Mutating an antibody Fv against KhpA

The starting design was an antibody Fv, with a heavy chain (HC) and a light chain (LC), modelled against the strands and neighbouring loops of KhpA, an RNA-binding protein from Thermotoga maritima. Every structure and every effect on binding described here was predicted by computer, not measured.

Target sequence: MKELLEKILRGIVKHPEEVVVMEFDEEGKKVYEIVVNEEDVGQVIGKDGRTIKSLKILLSALMGDSKEITIKVVR

Starting design: VH: QVQLVQSGAEVKKPGSSVKVSCKASGGTFSTSVIHWVRQAPGQGLEWIGRIDVKDGETNYNQKFKGRATITADKSTSTAYMELSSLRSEDTAVYYCARVKIGHGGALDYWGQGTLVTVSS VL: QIQLTQSPSSLSASVGDRVTITCSASSSNPRLYWYQQKPGKAPKAWIYYTRMLASGVPSRFSGSGSGTDYTLTISSLQPEDFATYYCQQSSNGLYTFGGGTKVEIK

Predicted complex (target, then binder):
Amino acid sequence: MKELLEKILRGIVKHPEEVVVMEFDEEGKKVYEIVVNEEDVGQVIGKDGRTIKSLKILLSALMGDSKEITIKVVR
Amino acid sequence: QVQLVQSGAEVKKPGSSVKVSCKASGGTFSTSVIHWVRQAPGQGLEWIGRIDVKDGETNYNQKFKGRATITADKSTSTAYMELSSLRSEDTAVYYCARVKIGHGGALDYWGQGTLVTVSS
Amino acid sequence: QIQLTQSPSSLSASVGDRVTITCSASSSNPRLYWYQQKPGKAPKAWIYYTRMLASGVPSRFSGSGSGTDYTLTISSLQPEDFATYYCQQSSNGLYTFGGGTKVEIK
Repeated sequence: MKELLEKILRGIVKHPEEVVVMEFDEEGKKVYEIVVNEEDVGQVIGKDGRTIKSLKILLSALMGDSKEITIKVVR
Repeated sequence: QVQLVQSGAEVKKPGSSVKVSCKASGGTFSTSVIHWVRQAPGQGLEWIGRIDVKDGETNYNQKFKGRATITADKSTSTAYMELSSLRSEDTAVYYCARVKIGHGGALDYWGQGTLVTVSS
Repeated sequence: QIQLTQSPSSLSASVGDRVTITCSASSSNPRLYWYQQKPGKAPKAWIYYTRMLASGVPSRFSGSGSGTDYTLTISSLQPEDFATYYCQQSSNGLYTFGGGTKVEIK
């Protein structure tokens, strides 16, 4: 999942070499933290958070209902 | 340039309390997260707890729960850590530290440390 | 609360040596950071997120690891690298430090 999220993000940002996705386990849920160039933060979040919400929905669907997922942009 | 300036060294008797201050300058204090970390002489770093200044939410190391109280005063840009029921084992340098936005919760900014000596 | 075990607790090395420090976590995939501390001074954030060097940290430092096992490596030790190094994790607002590794000159 981490690698998939990295690949998607590198396809939509201006600075793909600066995309870093980390995966953490916290109390049975997966937490993805995203570091991107400052210029790309808005693109990753999207208007009204639409992009990051869509990424959460996609990853949740791919992982099924067995784990909760949180996605954060580190800013 | 973020700066954290702590109160001076203290000598305390067992059973008393100590309150260490940490005055912040630079950056935005009202939305910051302030941590407290101690280090006994010749020993490692030990996390005490943290406060999110925005809403006053605190988290503590279970070891200090019931003895440590972390507070913040937005009007003076000052955080405080109070430790009660002091024992000789509480002799340490006490640090405040602040998270830098964009660094994932790492402790980027540190105060100079406050030596608290507990002796009978 | 996650425990961090650093190894070794101390080591002696010569300038130019390769140095490796380990940090083992009691739970898998923590957020893991490294700090450098010199005597009489506050710690400095050194490595973020396992491997991302803080600003000004020389490229001879590297971090790696996954799961429960993490390392800090110095490829060619320099005089200014003699210090104590701490790993640290965070989870749900709770922080834990490893016991530290003191790197001394031989």

Numbering runs sequentially along each chain, and binder residues are labelled HC or LC. At the start, LC R31 lay against target F24 and E33 and formed salt bridges with E26 and E33. LC Y49 rested on target M22, F24 and V74 and hydrogen-bonded to E33, while LC N92 hydrogen-bonded to target E26 and E27. HC I101 and HC G102 met target R75. Each variant was made from, and compared with, the best design so far, called the parent sequence.

The predicted effect of LC S90K, in CDR-L3, was to leave binding about the same. The serine had only grazed target E26, whereas the lysine formed salt bridges with target E18 and E38. These arose in a different pose, so they were not simply additions to the old interface. The mutation was not kept.

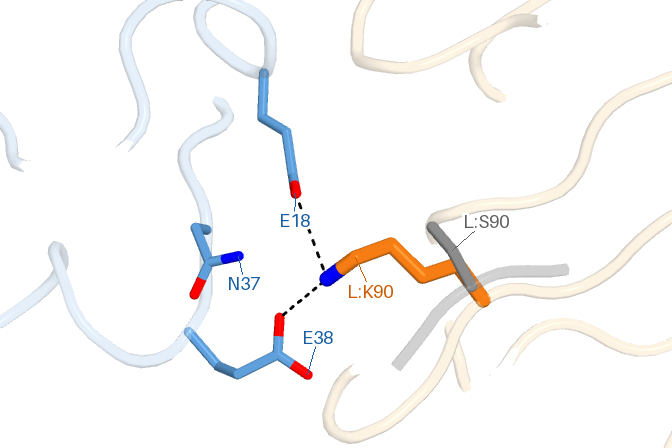
LC S90K near target E18, N37 and E38, with the old binder laid onto the new pose; old side chains are gray, new ones orange and target residues blue. These views use one predicted model apiece and draw its polar contacts as dashes; a bond that most other predictions lack is treated as absent in the text.

Of the parent sequence and the LC N29Q variant, the better predicted binder was the parent. This CDR-L1 asparagine had touched target D25 and hydrogen-bonded to it. Glutamine carries the same amide one carbon farther out, which may have spoiled the fit, but the variant could not be placed reliably on the target.

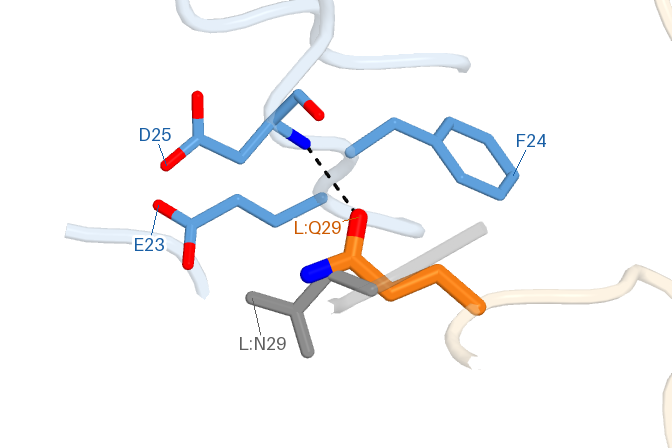
LC N29Q with target E23, F24 and D25.

With HC G102E, HC G104V, LC R31H and LC Y49F set together against the parent sequence, the predicted advantage went to the parent. No dependable pose emerged. Histidine is shorter than arginine and mostly uncharged, and phenylalanine lacks the hydroxyl that had bonded to target E33. The two CDR-H3 glycines, beside target R75 and V74, also gained bulk, so no single mutation could be blamed.

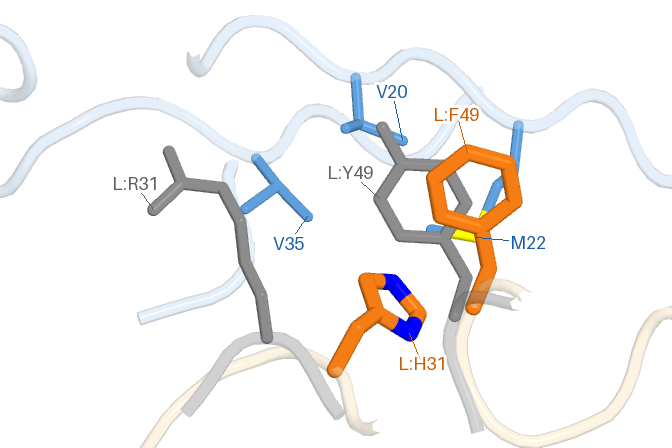
LC R31H and LC Y49F with target V20, M22 and V35, the old binder overlaid on the new pose.

A variant carrying HC E57D, HC G105A, LC T50I and LC S90N was predicted to engage the target less strongly than the parent sequence. Of the original residues, only LC S90 had even a light contact, with target E26. The variant's placement was uncertain, and the contacts did not explain the loss.

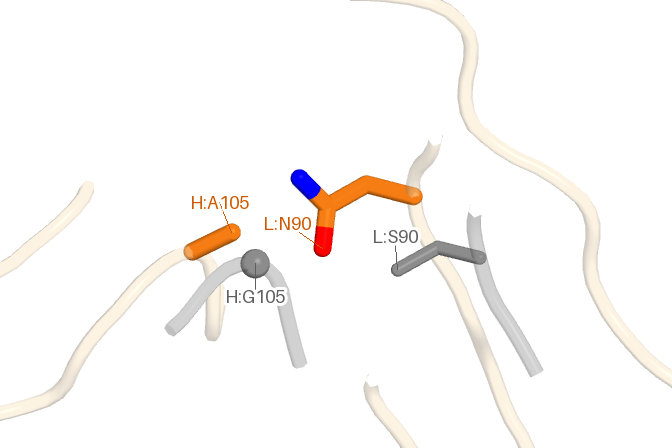
LC S90N and HC G105A, with no target residue near enough to draw.

The expected effect of LC S91Y was weaker binding. This CDR-L3 serine had just brushed target E26. A large ring may have been awkward to accommodate in this parent, though there was no trustworthy pose to show it.

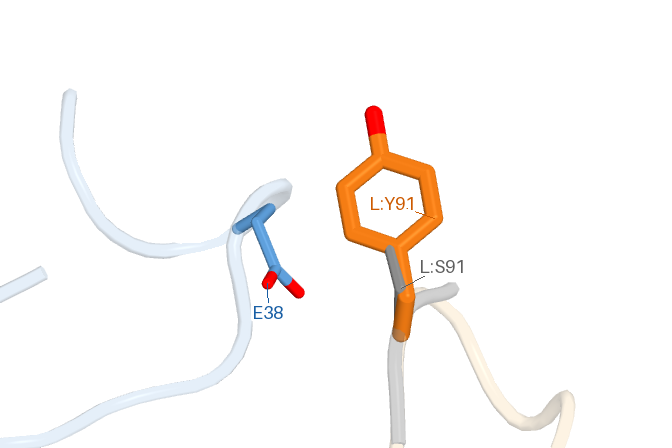
LC S91Y with target E38, the old binder overlaid on the new pose.

Between the parent sequence and a variant with HC V53T, HC D108A, LC M52N and LC S90N, the better predicted binder was the variant, by a wide margin. In CDR-L2, LC N52 lay against target V20 as the methionine had, while the other three new residues made no lasting target contact. The pose shifted, bringing HC I101 against target E38 and separating LC R31 from the like charge of target K72. Hydrogen bonds from HC G102 to target R75 and from LC N29 to target D25 were lost.

Better packing and less repulsion may have outweighed those bonds, but the gain could not be assigned to one mutation. All four were carried forward in the new parent sequence.

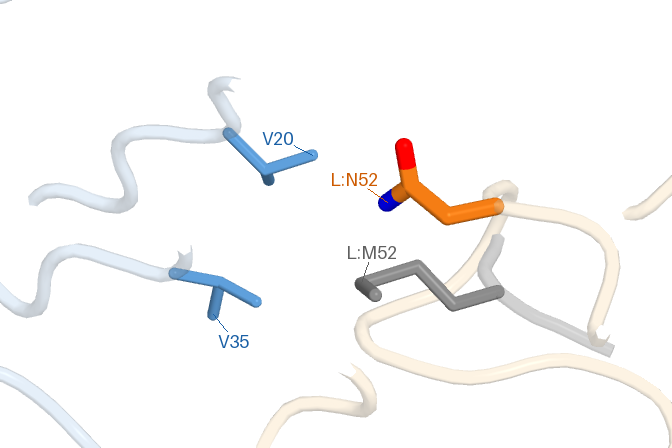
LC M52N with target V20 and V35.

For LC R31V against this parent sequence, the prediction heavily favored the parent. The CDR-L1 arginine had leaned on target F24 and paired with both E26 and E33. Valine has neither the reach nor the charge to serve two carboxylates, which probably explains why no convincing pose was found.

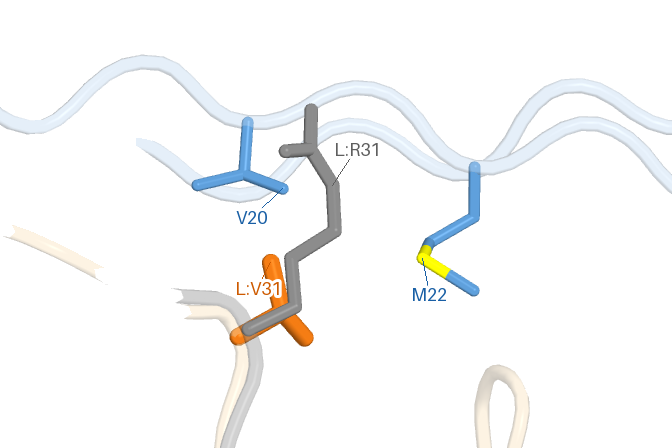
LC R31V with target V20 and M22, the old binder overlaid on the new pose.

The LC N52L variant was computed to engage the target far less strongly than the parent sequence. Asparagine had touched target V20, and leucine might seem a natural partner for valine, yet the variant had no clear placement. The site may prefer a small polar residue, although that contact alone did not explain why.

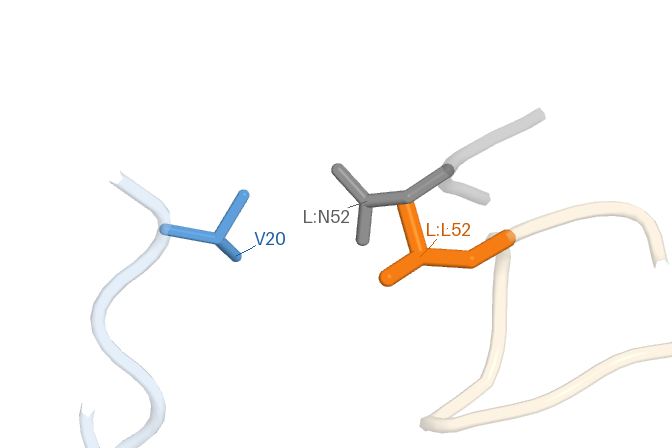
LC N52L with target V20.

The predicted effect of combining HC I101K, HC G104M, LC R31D and LC Y49I was much weaker binding. The variant put a negative charge where arginine had paired with target E26 and E33, and removed the ring covering target M22, F24 and V35. It also put a positive charge where isoleucine had met target E38 and R75, and enlarged a glycine near target V35 and V74. The pose was unresolved, and any of these could have contributed.

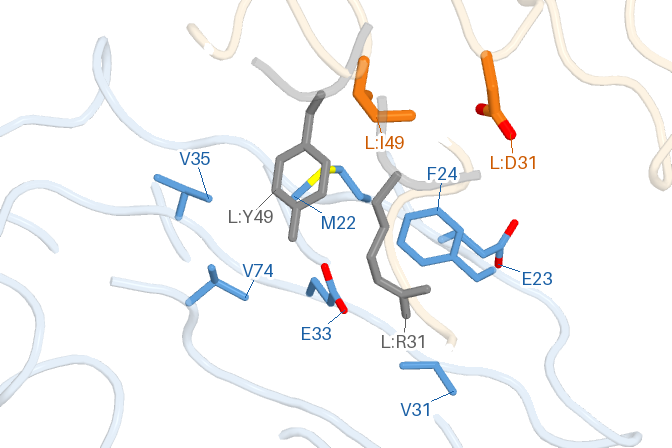
LC Y49I and LC R31D with target M22, E23, F24, V31, E33, V35 and V74.

Of the parent sequence and the LC R31M variant, the parent was by far the better predicted binder. Methionine is long and flexible enough to mimic some of arginine's packing against target F24, but it cannot form the salt bridges. Like valine, it gave no reliable pose, suggesting that the charged tip mattered.

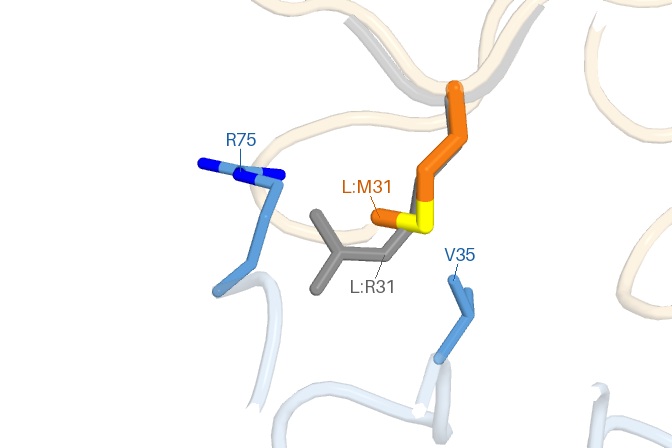
LC R31M with target V35 and R75, the old binder overlaid on the new pose.

Comparing HC T31Y with the parent sequence gave a large predicted advantage to the parent. This CDR-H1 threonine had no consistent contact to lose, and the variant could not be positioned with confidence. The ring may have been too bulky near target R75, but the contacts left the cause open.

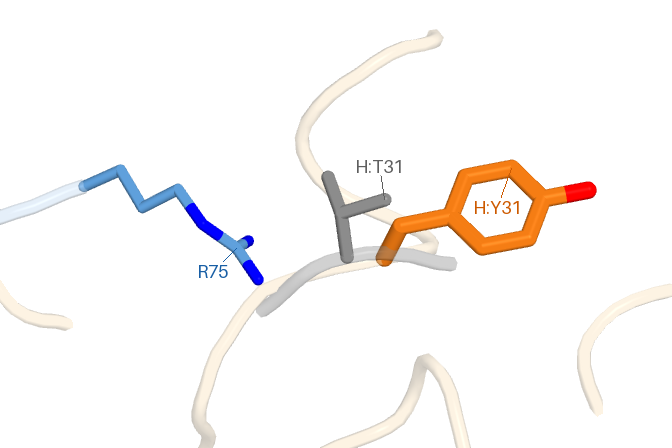
HC T31Y with target R75.

The HC T31E variant was predicted to engage the target more strongly than the parent sequence. Where threonine had made no regular contact, glutamate just reached target R75. No salt bridge formed, though opposite charges attract at a distance and may have helped. This variant became the parent sequence.

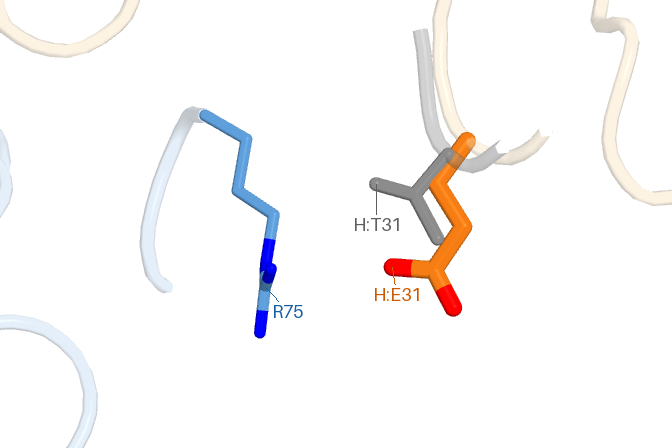
HC T31E with target R75.

The expected effect of HC G104Y was a large weakening of binding. This CDR-H3 glycine had skimmed target V35 and V74, and the tyrosine variant found no settled pose. Glycine fits tight spaces and permits unusual backbone turns, and either property may have been needed here.

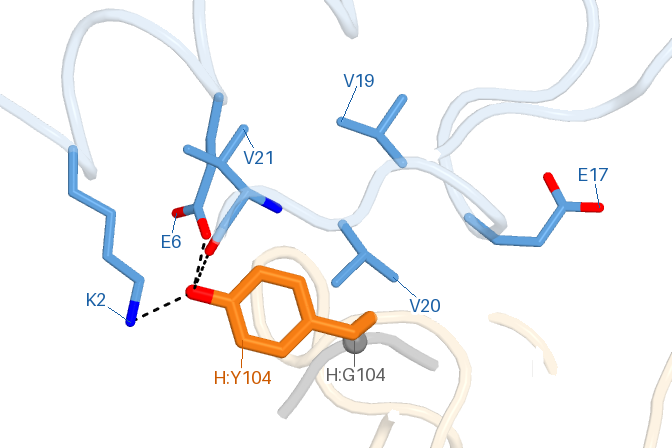
HC G104Y with target K2, E6, E17, V19, V20 and V21, the old binder overlaid on the new pose.

Between the parent sequence and the HC V99L variant, the better modelled binder was the parent. Both residues at this CDR-H3 position only grazed target R75, and the variant even added packing between LC Y48 and target V35. The contacts did not account for the decline; perhaps leucine crowded its own loop.

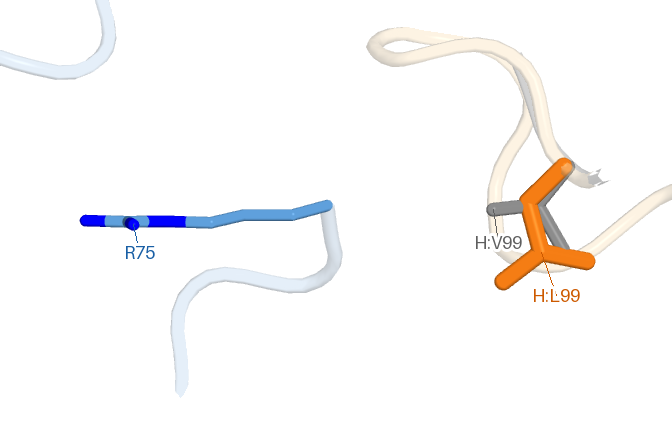
HC V99L with target R75.

For HC G102F against the parent sequence, the computed advantage lay with the parent and was large. The glycine had lightly touched target V35 and V36. Phenylalanine settled against target N37 and E38, and LC Y49 gained packing with target V20 and E33, but HC I101 lost its contact with E38. The ring may have displaced a more useful contact or strained the loop; added contacts need not mean a better fit.

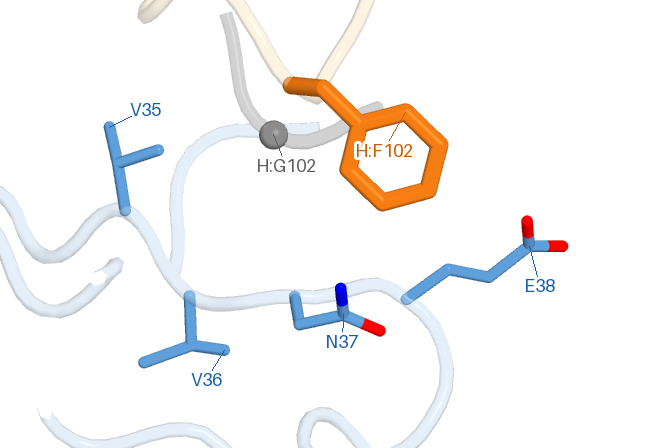
HC G102F with target V35, V36, N37 and E38.

The HC V99G variant was predicted to engage the target slightly more strongly than the parent sequence. It gave up valine's faint contact with target R75 and gained none. Taken with the leucine result, this suggested that CDR-H3 benefited from room or flexibility here. The mutation was carried forward.

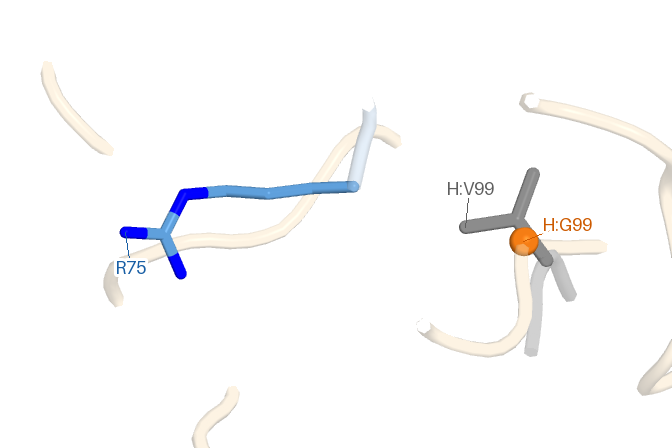
HC V99G with target R75.

The predicted effect of LC S91Y, made in this newer parent sequence, was neither stronger nor weaker binding. The serine no longer had a stable contact, while tyrosine lay against target E26, and HC E31 gained a backbone hydrogen bond with target R75. The mutation was not kept. It had been unfavorable in the starting design, so its effect seemed to depend on the surrounding sequence and pose.

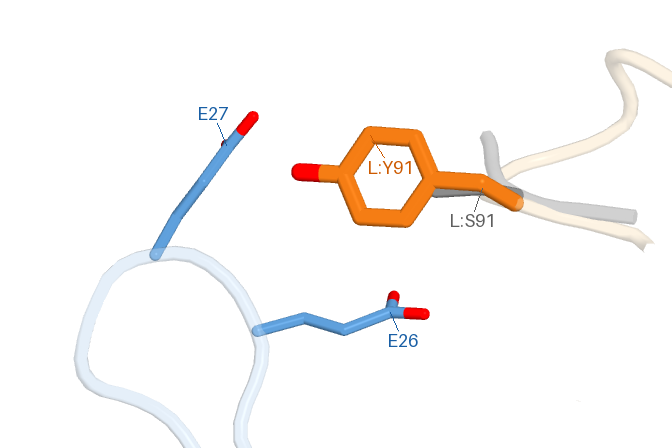
LC S91Y with target E26 and E27.

Of the parent sequence and the reversion HC E31T, neither was the better predicted binder. Glutamate's glancing contact with target R75 gave way to a backbone hydrogen bond, while LC Y48 gained packing with target V35 and LC Y49 with target V74. These may have offset the lost charge, since glutamate's earlier advantage did not reappear alongside HC G99. The parent retained glutamate.

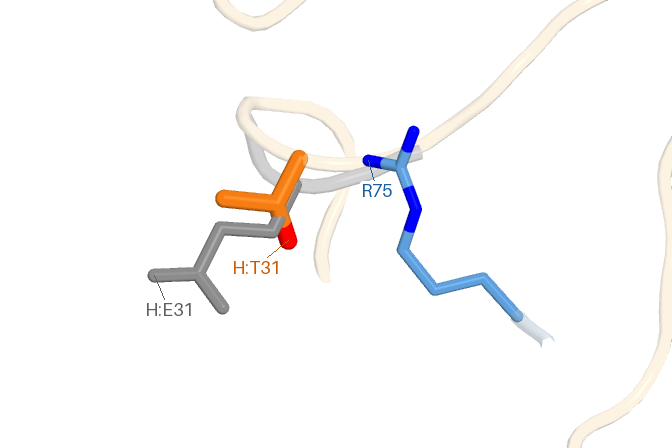
HC E31T with target R75.

With HC E31D set against the parent sequence, a slight predicted advantage went to the variant. Aspartate formed a salt bridge with target R75, which glutamate had only brushed. The shorter side chain apparently placed the same charge more suitably, and the mutation was kept.

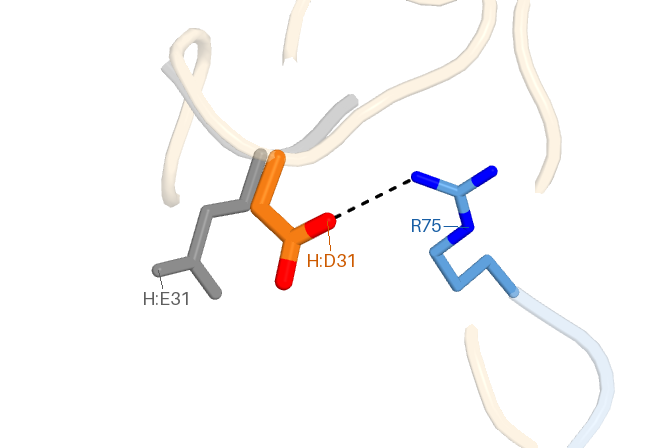
HC E31D with target R75.

That variant was the best design overall, with a confidently modelled interface and far better predicted binding than the start. It differed from the starting design by HC T31D, HC V53T, HC V99G, HC D108A, LC M52N and LC S90N.

Final design: VH: QVQLVQSGAEVKKPGSSVKVSCKASGGTFSDSVIHWVRQAPGQGLEWIGRIDTKDGETNYNQKFKGRATITADKSTSTAYMELSSLRSEDTAVYYCARGKIGHGGALAYWGQGTLVTVSS VL: QIQLTQSPSSLSASVGDRVTITCSASSSNPRLYWYQQKPGKAPKAWIYYTRNLASGVPSRFSGSGSGTDYTLTISSLQPEDFATYYCQQNSNGLYTFGGGTKVEIK

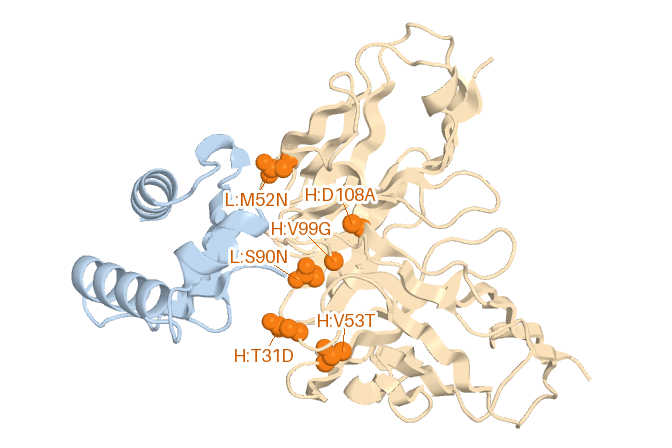
The whole final complex, with the target pale blue, the binder pale orange and side chains that differ from the start as orange spheres.

The predictions favored a binder that met both the hydrophobic and the acidic side chains on the target's strands. Arginine at LC 31 did so by lying on target F24 and bridging to E26 and E33, and hydrophobic replacements fared much worse. Tyrosine at LC 49 covered target M22, F24 and V35 and hydrogen-bonded to E33, although it was never mutated alone. Beside target V20, asparagine at LC 52 was strongly preferred to leucine.

On the heavy chain, the favored arrangement held target R75 with salt bridges from HC D31 and HC D52 and kept HC I101 against target E38. Aspartate at HC 31 and glycine at HC 99 were modest preferences. The predictions argued against leucine at HC 99, and much more firmly against tyrosine at HC 31 or aromatic rings in place of the glycines at HC 102 and HC 104.